The starting design is a 63-residue minibinder that lays one helix and the edge of its sheet against a sugar-binding transcriptional regulator from bacteria.

Target sequence: MNTQLIVQVARLYYEHDLTQQQIADKLNITRQKVSRLLRQGREEGIVNVCINDPTPSDPQLETELLETFDLNKVILTGSNGLEQENLRHSIGIAASDYLRQILKDDDFIGIGWGRTLFEVVNTLRSDKMIRINVIPMIGGVGDMSPSFQVNELARLLAEAFGGTYRPIYAPAFTQDIEEWKAIMDTREVRQIVKLWPRLDIAVVGVGQVEFQKKSSMFFTDHITPAALDRLESEGGVGDICGNFFDIQGKPVADIPGIVGVNLEQLRNIPEVIAAAGGLEKVDALAGALWGGFIKTLVTDVVTARAVLTSHKEEVML

Starting binder: MSEKEKRYRVTVSFRVGDDPRRDVVEREFLGPDAIAEVIEEALAEAKAKSDSLTYFIPVLRLN

Co-folded model of the target and the binder:
């Protein structure tokens, strides 16, 4: 792998506007090789191409979502037929654009964790400095990639605007109440928890529950078999920051010792932006919306329609 | 089971400078009453070794 050559070709093409033939002539290589190097640079992440596709307008769908769930805002992306990675990327761009519009100096902004929120912070670009204070809303999760961990996402969000962040030095999950109390008594954790009532904005993902894949859920190493049984028997469909709920948004399972914001605290935040999409998340999104935890929804149009259909069917029962 | 029989591991993961490799501070101990103190000690050691960011501190029950 010749990373230096890939970078050189990419700069000539994207930054200096040379044609592929001009690059080929300049570097004394074939145009076909230039093309392969550019493709390789995209595939390997050396070059990230971002196309800002204006969200397709669907005023009826937006209005119906706003009225059904009493939302402040709905932001729909057009991504019908895209792979899951591209879907998360489109949702991430839309959410980051919205953040740039609403953030103000001295805002306290909470952030969760996960792949979609990584897309939000990783695509964030701002020409202005905003003195935000970024606060983790949940502790770390052991099986999660370092890139998706809450402290890393908080750092990236703060750096995008030249703000500050405070890391949380705790796991998200504990196995019993004694562990939870011990962690909550640390000075470092108490300093974060005190800030949660002061949050002006929260950016969260929404996790789905998949009972056929119990051993593959993020939480299997940290959730007891008894809690998994309660989750299933009580009809758990999803979570926000480790707080599980059913299709009506009622808390379920009471998984012991979450080091994170709870659902009541979440309801009290003036702006909660949920960035999530995919047909596998429809029930989780429907429950989160019905429960009133979300104030702004950022999702793709296909998922949004499925959420409305799911909700209407549940209301008819 | 008494609290003294519960075994734990605390791991603080961090980076030193621009090194892409992660370094860790680990502590194994007995009993949940020590968790808070051990976290504070491990974090202090990691901060003394690094000006990079820590992003994860798992507390793992070993039994």
């Amino acid at each position: 792998m010749n990373t230096q050559l890939i970078v050189q070709v990419a700069r000539l093409y994207y930054e200096h506007d040379l044609t592929q033939q001009q690059i080929a002539d300049k570097l004394n290589i074939t145009r076909q090789k230039v093309s392969r190097l550019l493709r390789q640079g995209r595939e390997e992440g050396i070059v990230n191409v971002c196309i800002n596709d204006p969200t397709p307008s669907d005023p009826q769908l937006e209005t119906e979502l706003l009225e059904t769930f009493d939302l402040n805002k709905v932001i729909l992306t057009g991504s019908n037929g895209l792979e899951q990675e591209n879907l998360r990327h489109s949702i991430g761009i839309a959410a980051s654009d919205y953040l740039r519009q609403i953030l103000k100096d001295d805002d306290f902004i909470g952030i969760g964790w996960g792949r979609t929120l990584f897309e939000v912070v990783n695509t964030l670009r701002s020409d202005k400095m905003i003195r935000i204070n970024v606060i983790p809303m949940i502790g770390g999760v052991g099986d999660m990639s370092p890139s998706f961990q809450v402290n890393e996402l908080a750092r990236l969000l703060a750096e995008a605007f030249g703000g500050t962040y405070r890391p949380i030095y705790a796991p998200a999950f504990t196995q019993d109440i004694e562990e939870w109390k011990a962690i909550m008594d640390t000075r470092e954790v108490r300093q974060i928890v005190k800030l949660w009532p002061r949050l002006d904005i929260a950016v969260v993902g929404v996790g789905q529950v998949e009972f056929q894949k119990k051993s593959s859920m993020f939480f299997t190493d940290h959730i007891t078999p008894a809690a998994l049984d309660r989750l299933e028997s009580e009809g758990g469909v999803g979570d926000i920051c480790g707080n599980f709920f059913d299709i009506q948004g009622k808390p379920v399972a009471d998984i012991p010792g979450i080091v994170g914001v709870n659902l009541e605290q979440l309801r009290n935040i003036p702006e909660v932006i949920a960035a999530a999409g995919g047909l596998e998340k429809v029930d989780a999104l429907a429950g989160a919306l019905w429960g009133g935890f979300i104030k702004t929804l950022v999702t793709d149009v296909v998922t949004a329609r499925a959420v409305l259909t799911s909700h209407k069917e549940e209301v008819m029962l | 089971m008494s609290e003294k029989e519960k075994r734990y591991r605390v791991t603080v993961s961090f980076r030193v400078g621009d090194d892409p490799r992660r370094d860790v501070v680990e502590r194994e101990f007995l009993g949940p009453d020590a968790i808070a103190e051990v976290i504070e000690e491990a974090l202090a050691e990691a901060k003394a070794k690094s000006d990079s960011l820590t992003y994860f501190i798992p507390v793992l029950r070993l039994n």

Nothing here was measured in a lab: the structures and the verdict on each edit are all computed predictions.

On the binder's third strand, Phe56 rests on the target's Gly140 to Gly142 loop, Ile57 on Tyr169 and Val59 on Pro171. The binder's helix adds contacts through Pro32, Ile35, Ala36 and Leu43, plus salt bridges from Glu40 and Lys47. Binder residues Lys6 and Arg61 pair with an acidic target patch made of Asp176, Glu178 and Glu179. Each candidate is built on the best design so far, the incumbent, and compared with it.

With Y55S+R61E, predicted engagement of the target wanes. Binder Tyr55, in a loop, only grazes target Asn151, whereas Arg61 forms salt bridges with target Asp176 and Glu179. The variant has no reliable pose to inspect. Putting an acid beside two acids is a likely cost, though the two edits can't be separated.

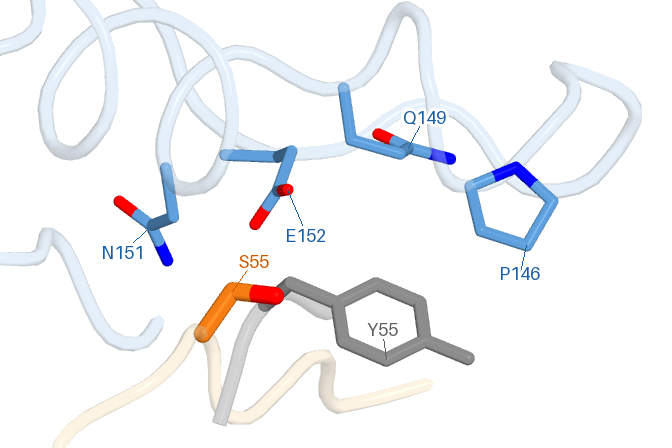
Y55S overlaid on the earlier pose near target Gln149, Asn151 and Glu152, with the old side chain gray, the new one orange and target residues blue. Here and below, any dashes link polar atoms that lie close in one sampled model; the text goes by what most predictions agree on, which may be fewer bonds.

For the binder carrying Y55L, the modelled association is disfavored relative to the incumbent. Leucine keeps a hydrophobic side chain but drops the ring and hydroxyl, and no clear placement emerges. Tyrosine's faint contact with target Asn151 doesn't explain the loss.

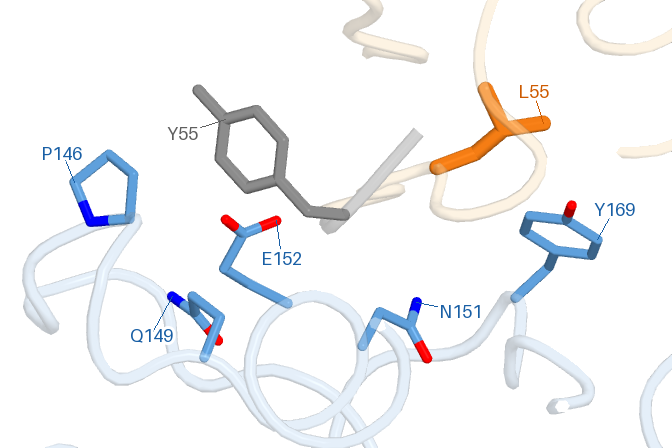
Y55L overlaid on the earlier pose, with target Pro146, Asn151 and Tyr169.

For the I57T+R61M variant, predicted binding deteriorates. Threonine puts a hydroxyl where Ile57 packs against target Tyr169, and methionine cannot make Arg61's salt bridges. Either could hurt, and the pose is too uncertain to say more.

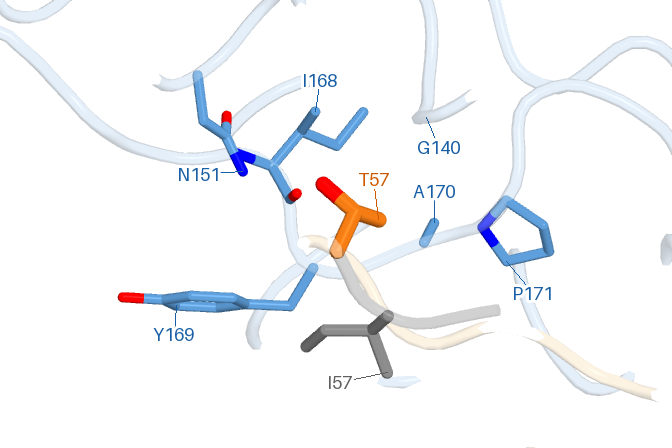
I57T overlaid on the earlier pose beside target Tyr169, Ala170 and Pro171.

Given I35V+E40A, computed binding drops. Both edits shorten side chains on the binder's helix. Ile35 lies against target Glu179 and Ala182, while Glu40 holds Arg187 by a salt bridge and a hydrogen bond to its backbone. Less packing or the missing charge could be responsible, but there is no dependable pose to check.

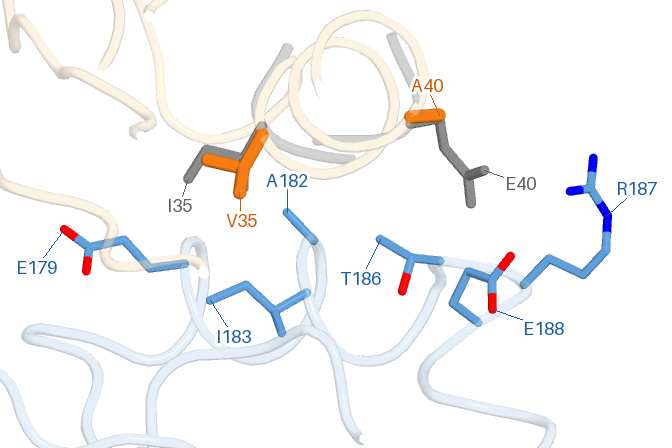
I35V and E40A overlaid on the earlier pose, with target Glu179, Ala182 and Arg187.

With A36L+L53Y+Y55D, engagement is predicted to weaken. Ala36 sits against target Thr186, and Leu53 against Arg155 and Tyr165, so two contact positions grow while position 55 gains a negative charge. Crowding is possible, as is repulsion from target Glu152, but the variant's placement is unresolved.

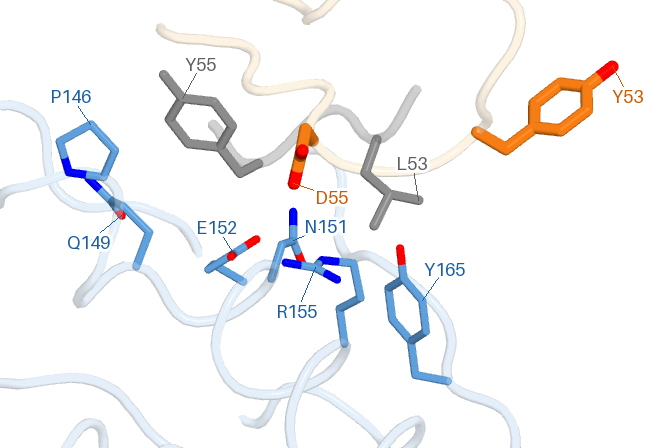
L53Y and Y55D overlaid on the earlier pose near target Glu152, Arg155 and Tyr165.

For the binder carrying Y55Q, the predicted association is on par with the incumbent. Glutamine is neutral and polar, which may suit the neighborhood of target Asn151 better than leucine does, although no trustworthy pose supports that. The aromatic ring seems dispensable at this stage, but the edit offers no gain and Tyr55 stays.

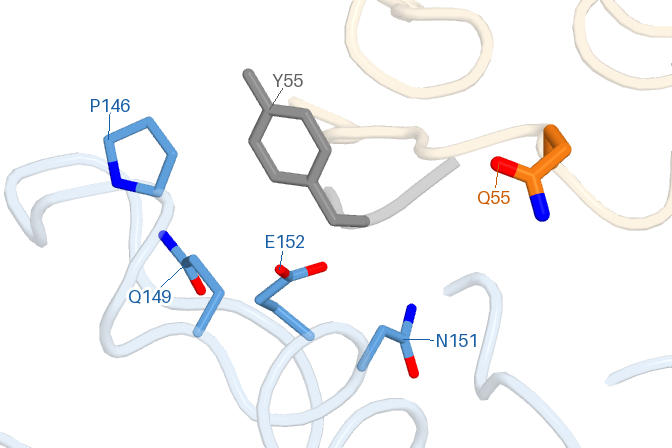
Y55Q overlaid on the earlier pose next to target Gln149, Asn151 and Glu152.

For the P32S+A36Q variant, modelled binding remains about the same. Polar side chains replace Pro32, which touches target Glu178, and Ala36, which touches Thr186. The new contacts can't be read with confidence. These helix positions may be fairly tolerant, or the effects may cancel. The starting design remains the incumbent.

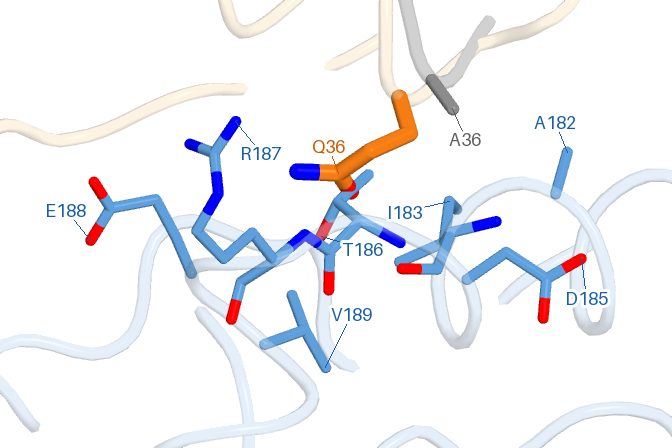
A36Q overlaid on the earlier pose among target Ala182, Asp185 and Thr186.

Given P58D, predicted binding rises sharply. Pro58, in the binder's third strand, has no steady contact with the target. Aspartate there packs against target Gly142 and hydrogen-bonds to His222. Removing proline also restores a backbone NH and may let the strand settle better, so the benefit need not come entirely from the carboxylate.

Other contacts shift too. Binder Tyr8 gains a hydrogen bond to target Asp176, Arg22 gains one to the Gly142 backbone, and Ile35 reaches Ile183. The salt bridges from binder Glu40 and Lys47 disappear, which suggests they are not essential. P58D becomes the incumbent.

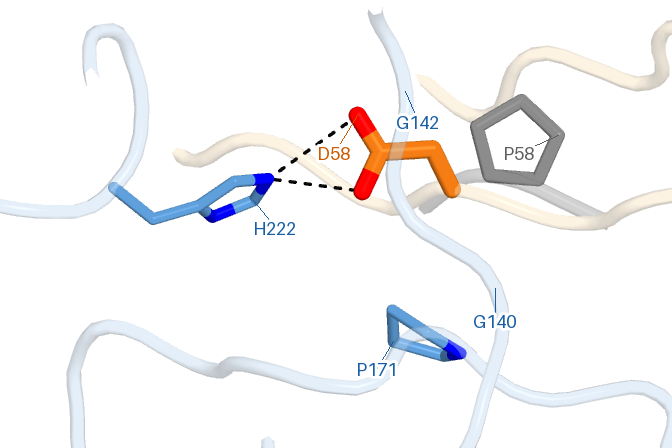
P58D with target Gly140, Gly142, Pro171 and His222.

With K6A+R22Y+L53M, computed engagement wanes. Alanine gives up Lys6's salt bridges to target Asp176 and Glu178. Tyr22 keeps the packing on target Pro146 but loses arginine's hydrogen bond to Gly142. Met53 still lies against target Arg155 and adds a backbone hydrogen bond to Tyr165. Binder Arg61 also stops packing on Asp176, so a looser hold on the acidic patch is a reasonable explanation, though no edit is isolated.

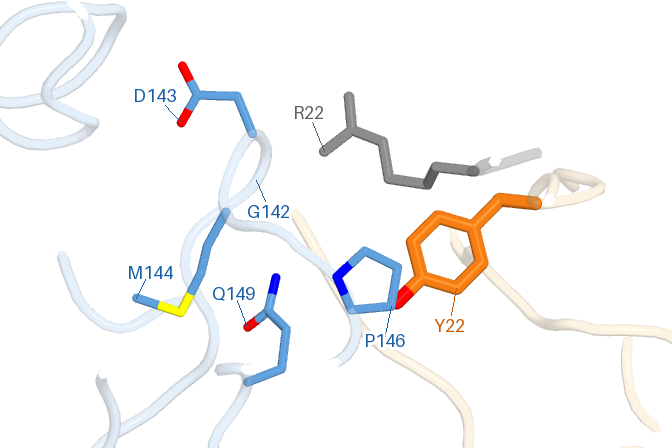
R22Y beside target Gly142, Met144 and Pro146.

For the binder carrying K6L+V59N+R61K, the association is strongly disfavored in the prediction. Leucine removes one positive charge from beside the acidic patch, and lysine keeps the other without arginine's broad hydrogen-bonding head. Asparagine puts a polar amide where Val59 packs on target Pro171 and Glu179. No credible pose remains, and all three could contribute.

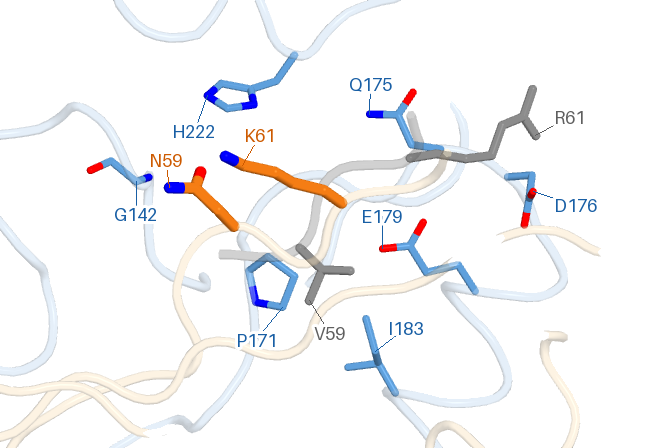
V59N and R61K with target Pro171, Gln175, Asp176 and Glu179.

For the L43V+V59T variant, predicted binding deteriorates badly, with no well-defined pose. Valine has less reach than Leu43, which packs on target Tyr169, and is less suited to a helix. Threonine has nearly the shape of Val59 but swaps a methyl for a hydroxyl. Both candidates that make position 59 polar lose heavily, hinting that target Pro171 wants a nonpolar partner, though each carries other edits.

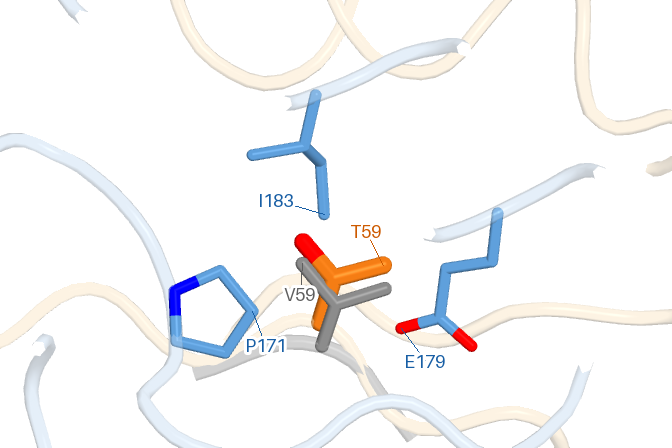
V59T overlaid on the earlier pose against target Pro171, Glu179 and Ile183.

Given R15Y+A36K+R61T, modelled binding drops. Position 15 trades a salt bridge with target Glu152 for packing on Pro146. Lys36 gains a salt bridge to target Asp185 but comes close to the like charge of Arg190. Thr61 still touches target Gln175 and hydrogen-bonds to Glu179, yet loses the salt bridge to Asp176. The binder's Asp58 also lets go of His222, Lys6 of Glu178, and Ile35 of Ile183. The new contacts apparently don't cover these scattered losses.

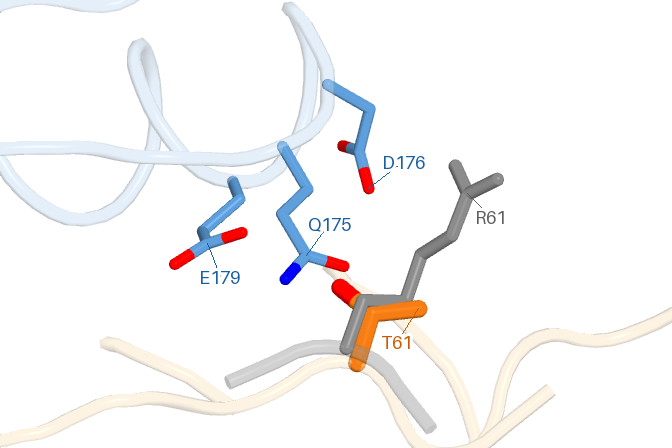
R61T facing target Gln175, Asp176 and Glu179.

With I57T alone, predicted engagement falls steeply. In the incumbent, Ile57 packs on target Tyr169 and Ala170, and the threonine variant has no convincing placement. Both residues are beta-branched and suit a strand, so the likely trouble is threonine's polarity, its smaller size, or both.

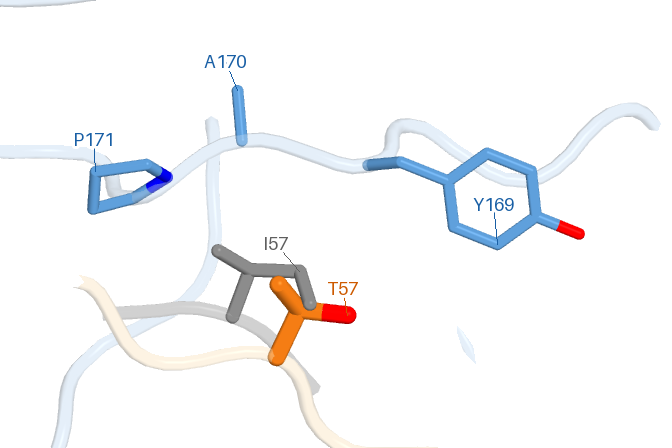
I57T beside target Tyr169, Ala170 and Pro171.

For the binder carrying F56S+I57V, the computed association is favored over the incumbent. Val57 keeps both of isoleucine's contacts, with target Tyr169 and Ala170. Since valine is about the size of threonine, this points to the hydroxyl as the problem in I57T.

In the incumbent, Phe56 spreads over target Pro146, Gln149, Asn151 and Glu152, while serine touches only Gln149. Meanwhile, binder Thr54 gains packing on Asn151, and Asp58 adds a hydrogen bond to the Gly142 backbone. Removing a bulky ring from a mostly polar surface may let the strand seat better, but the credit belongs to the pair. Both edits are carried forward.

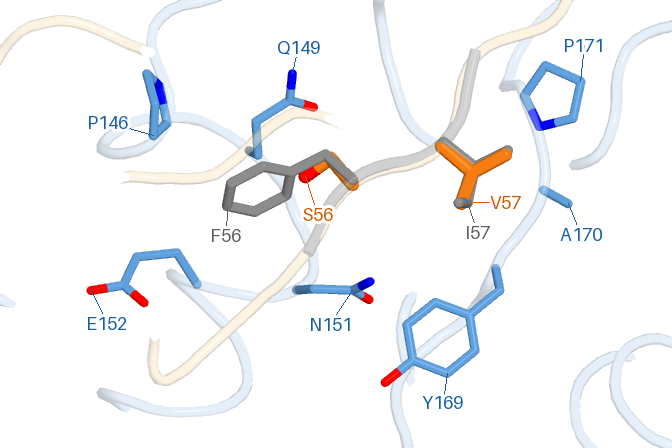
F56S and I57V with target Gln149, Asn151, Tyr169 and Ala170.

For the R15L+R22Y+E40W variant, binding is predicted to improve. Arg15 gives up a hydrogen bond to target Ser147 and a salt bridge to Glu152, and its replacement packs on Pro146. Tyr22 packs on the same proline, without arginine's bond to the Gly142 backbone. Glu40 has no steady contact by now, whereas tryptophan reaches target Tyr169 and Glu188. Binder Arg61 loses some packing on Asp176 but keeps the salt bridge.

Covering exposed proline and tyrosine rings with hydrophobic side chains plausibly outweighs the lost polar contacts. R22Y also appears in a losing candidate, so it can't be called beneficial on its own. All three edits are kept.

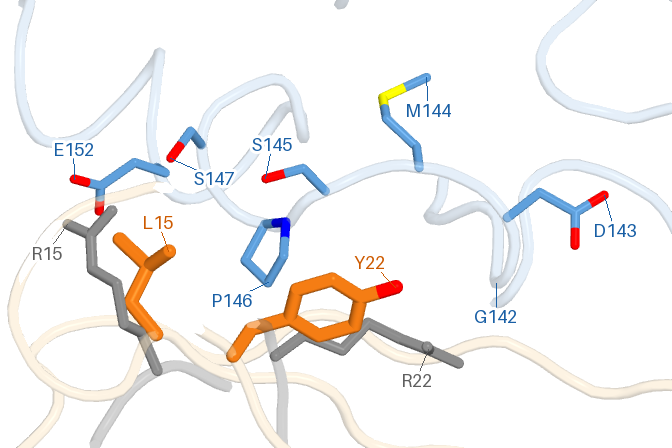
R15L and R22Y around target Gly142, Pro146, Ser147 and Glu152.

That candidate is the best overall. It carries R15L+R22Y+E40W+F56S+I57V+P58D, has a confidently modelled interface, and is predicted to bind far better than the start.

Final binder: MSEKEKRYRVTVSFLVGDDPRYDVVEREFLGPDAIAEVIWEALAEAKAKSDSLTYSVDVLRLN

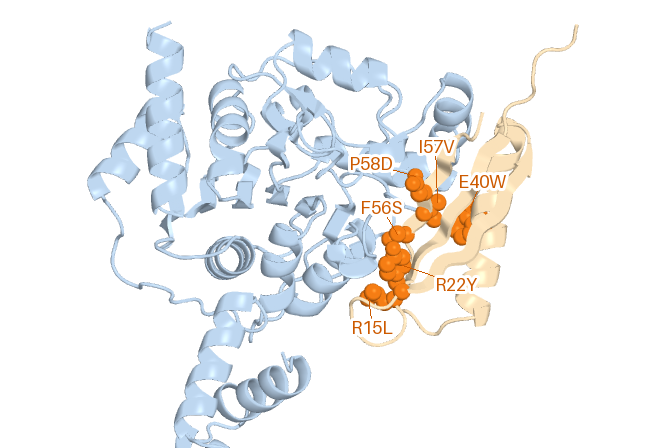
The whole final complex, with the target pale blue, the binder pale orange and side chains that differ from the start as orange spheres.

For this target, the predictions favor an interface centered on the binder's third strand. Aspartate at 58, reaching target Gly142 and His222, is the one gain traced to a single edit. It is flanked by nonpolar, beta-branched residues: valine or isoleucine at 57 against target Tyr169 and Ala170, and valine at 59 against Pro171. A small serine at 56 does well alongside Val57.

Around that strand, the favored design covers target Pro146 with Leu15 and Tyr22, Tyr169 with Trp40 and Leu43, and Ala182 and Ile183 with Ile35. It keeps Lys6 and Arg61 at the target's acidic patch. Every candidate replacing either is predicted to bind worse, though always with other edits present.

The clearest things to avoid are proline at 58 and threonine at 57, followed by leucine at 55. On less direct evidence, the predictions also discourage a polar residue at 59, shortening Leu43, and removing the positive charges that face target Asp176.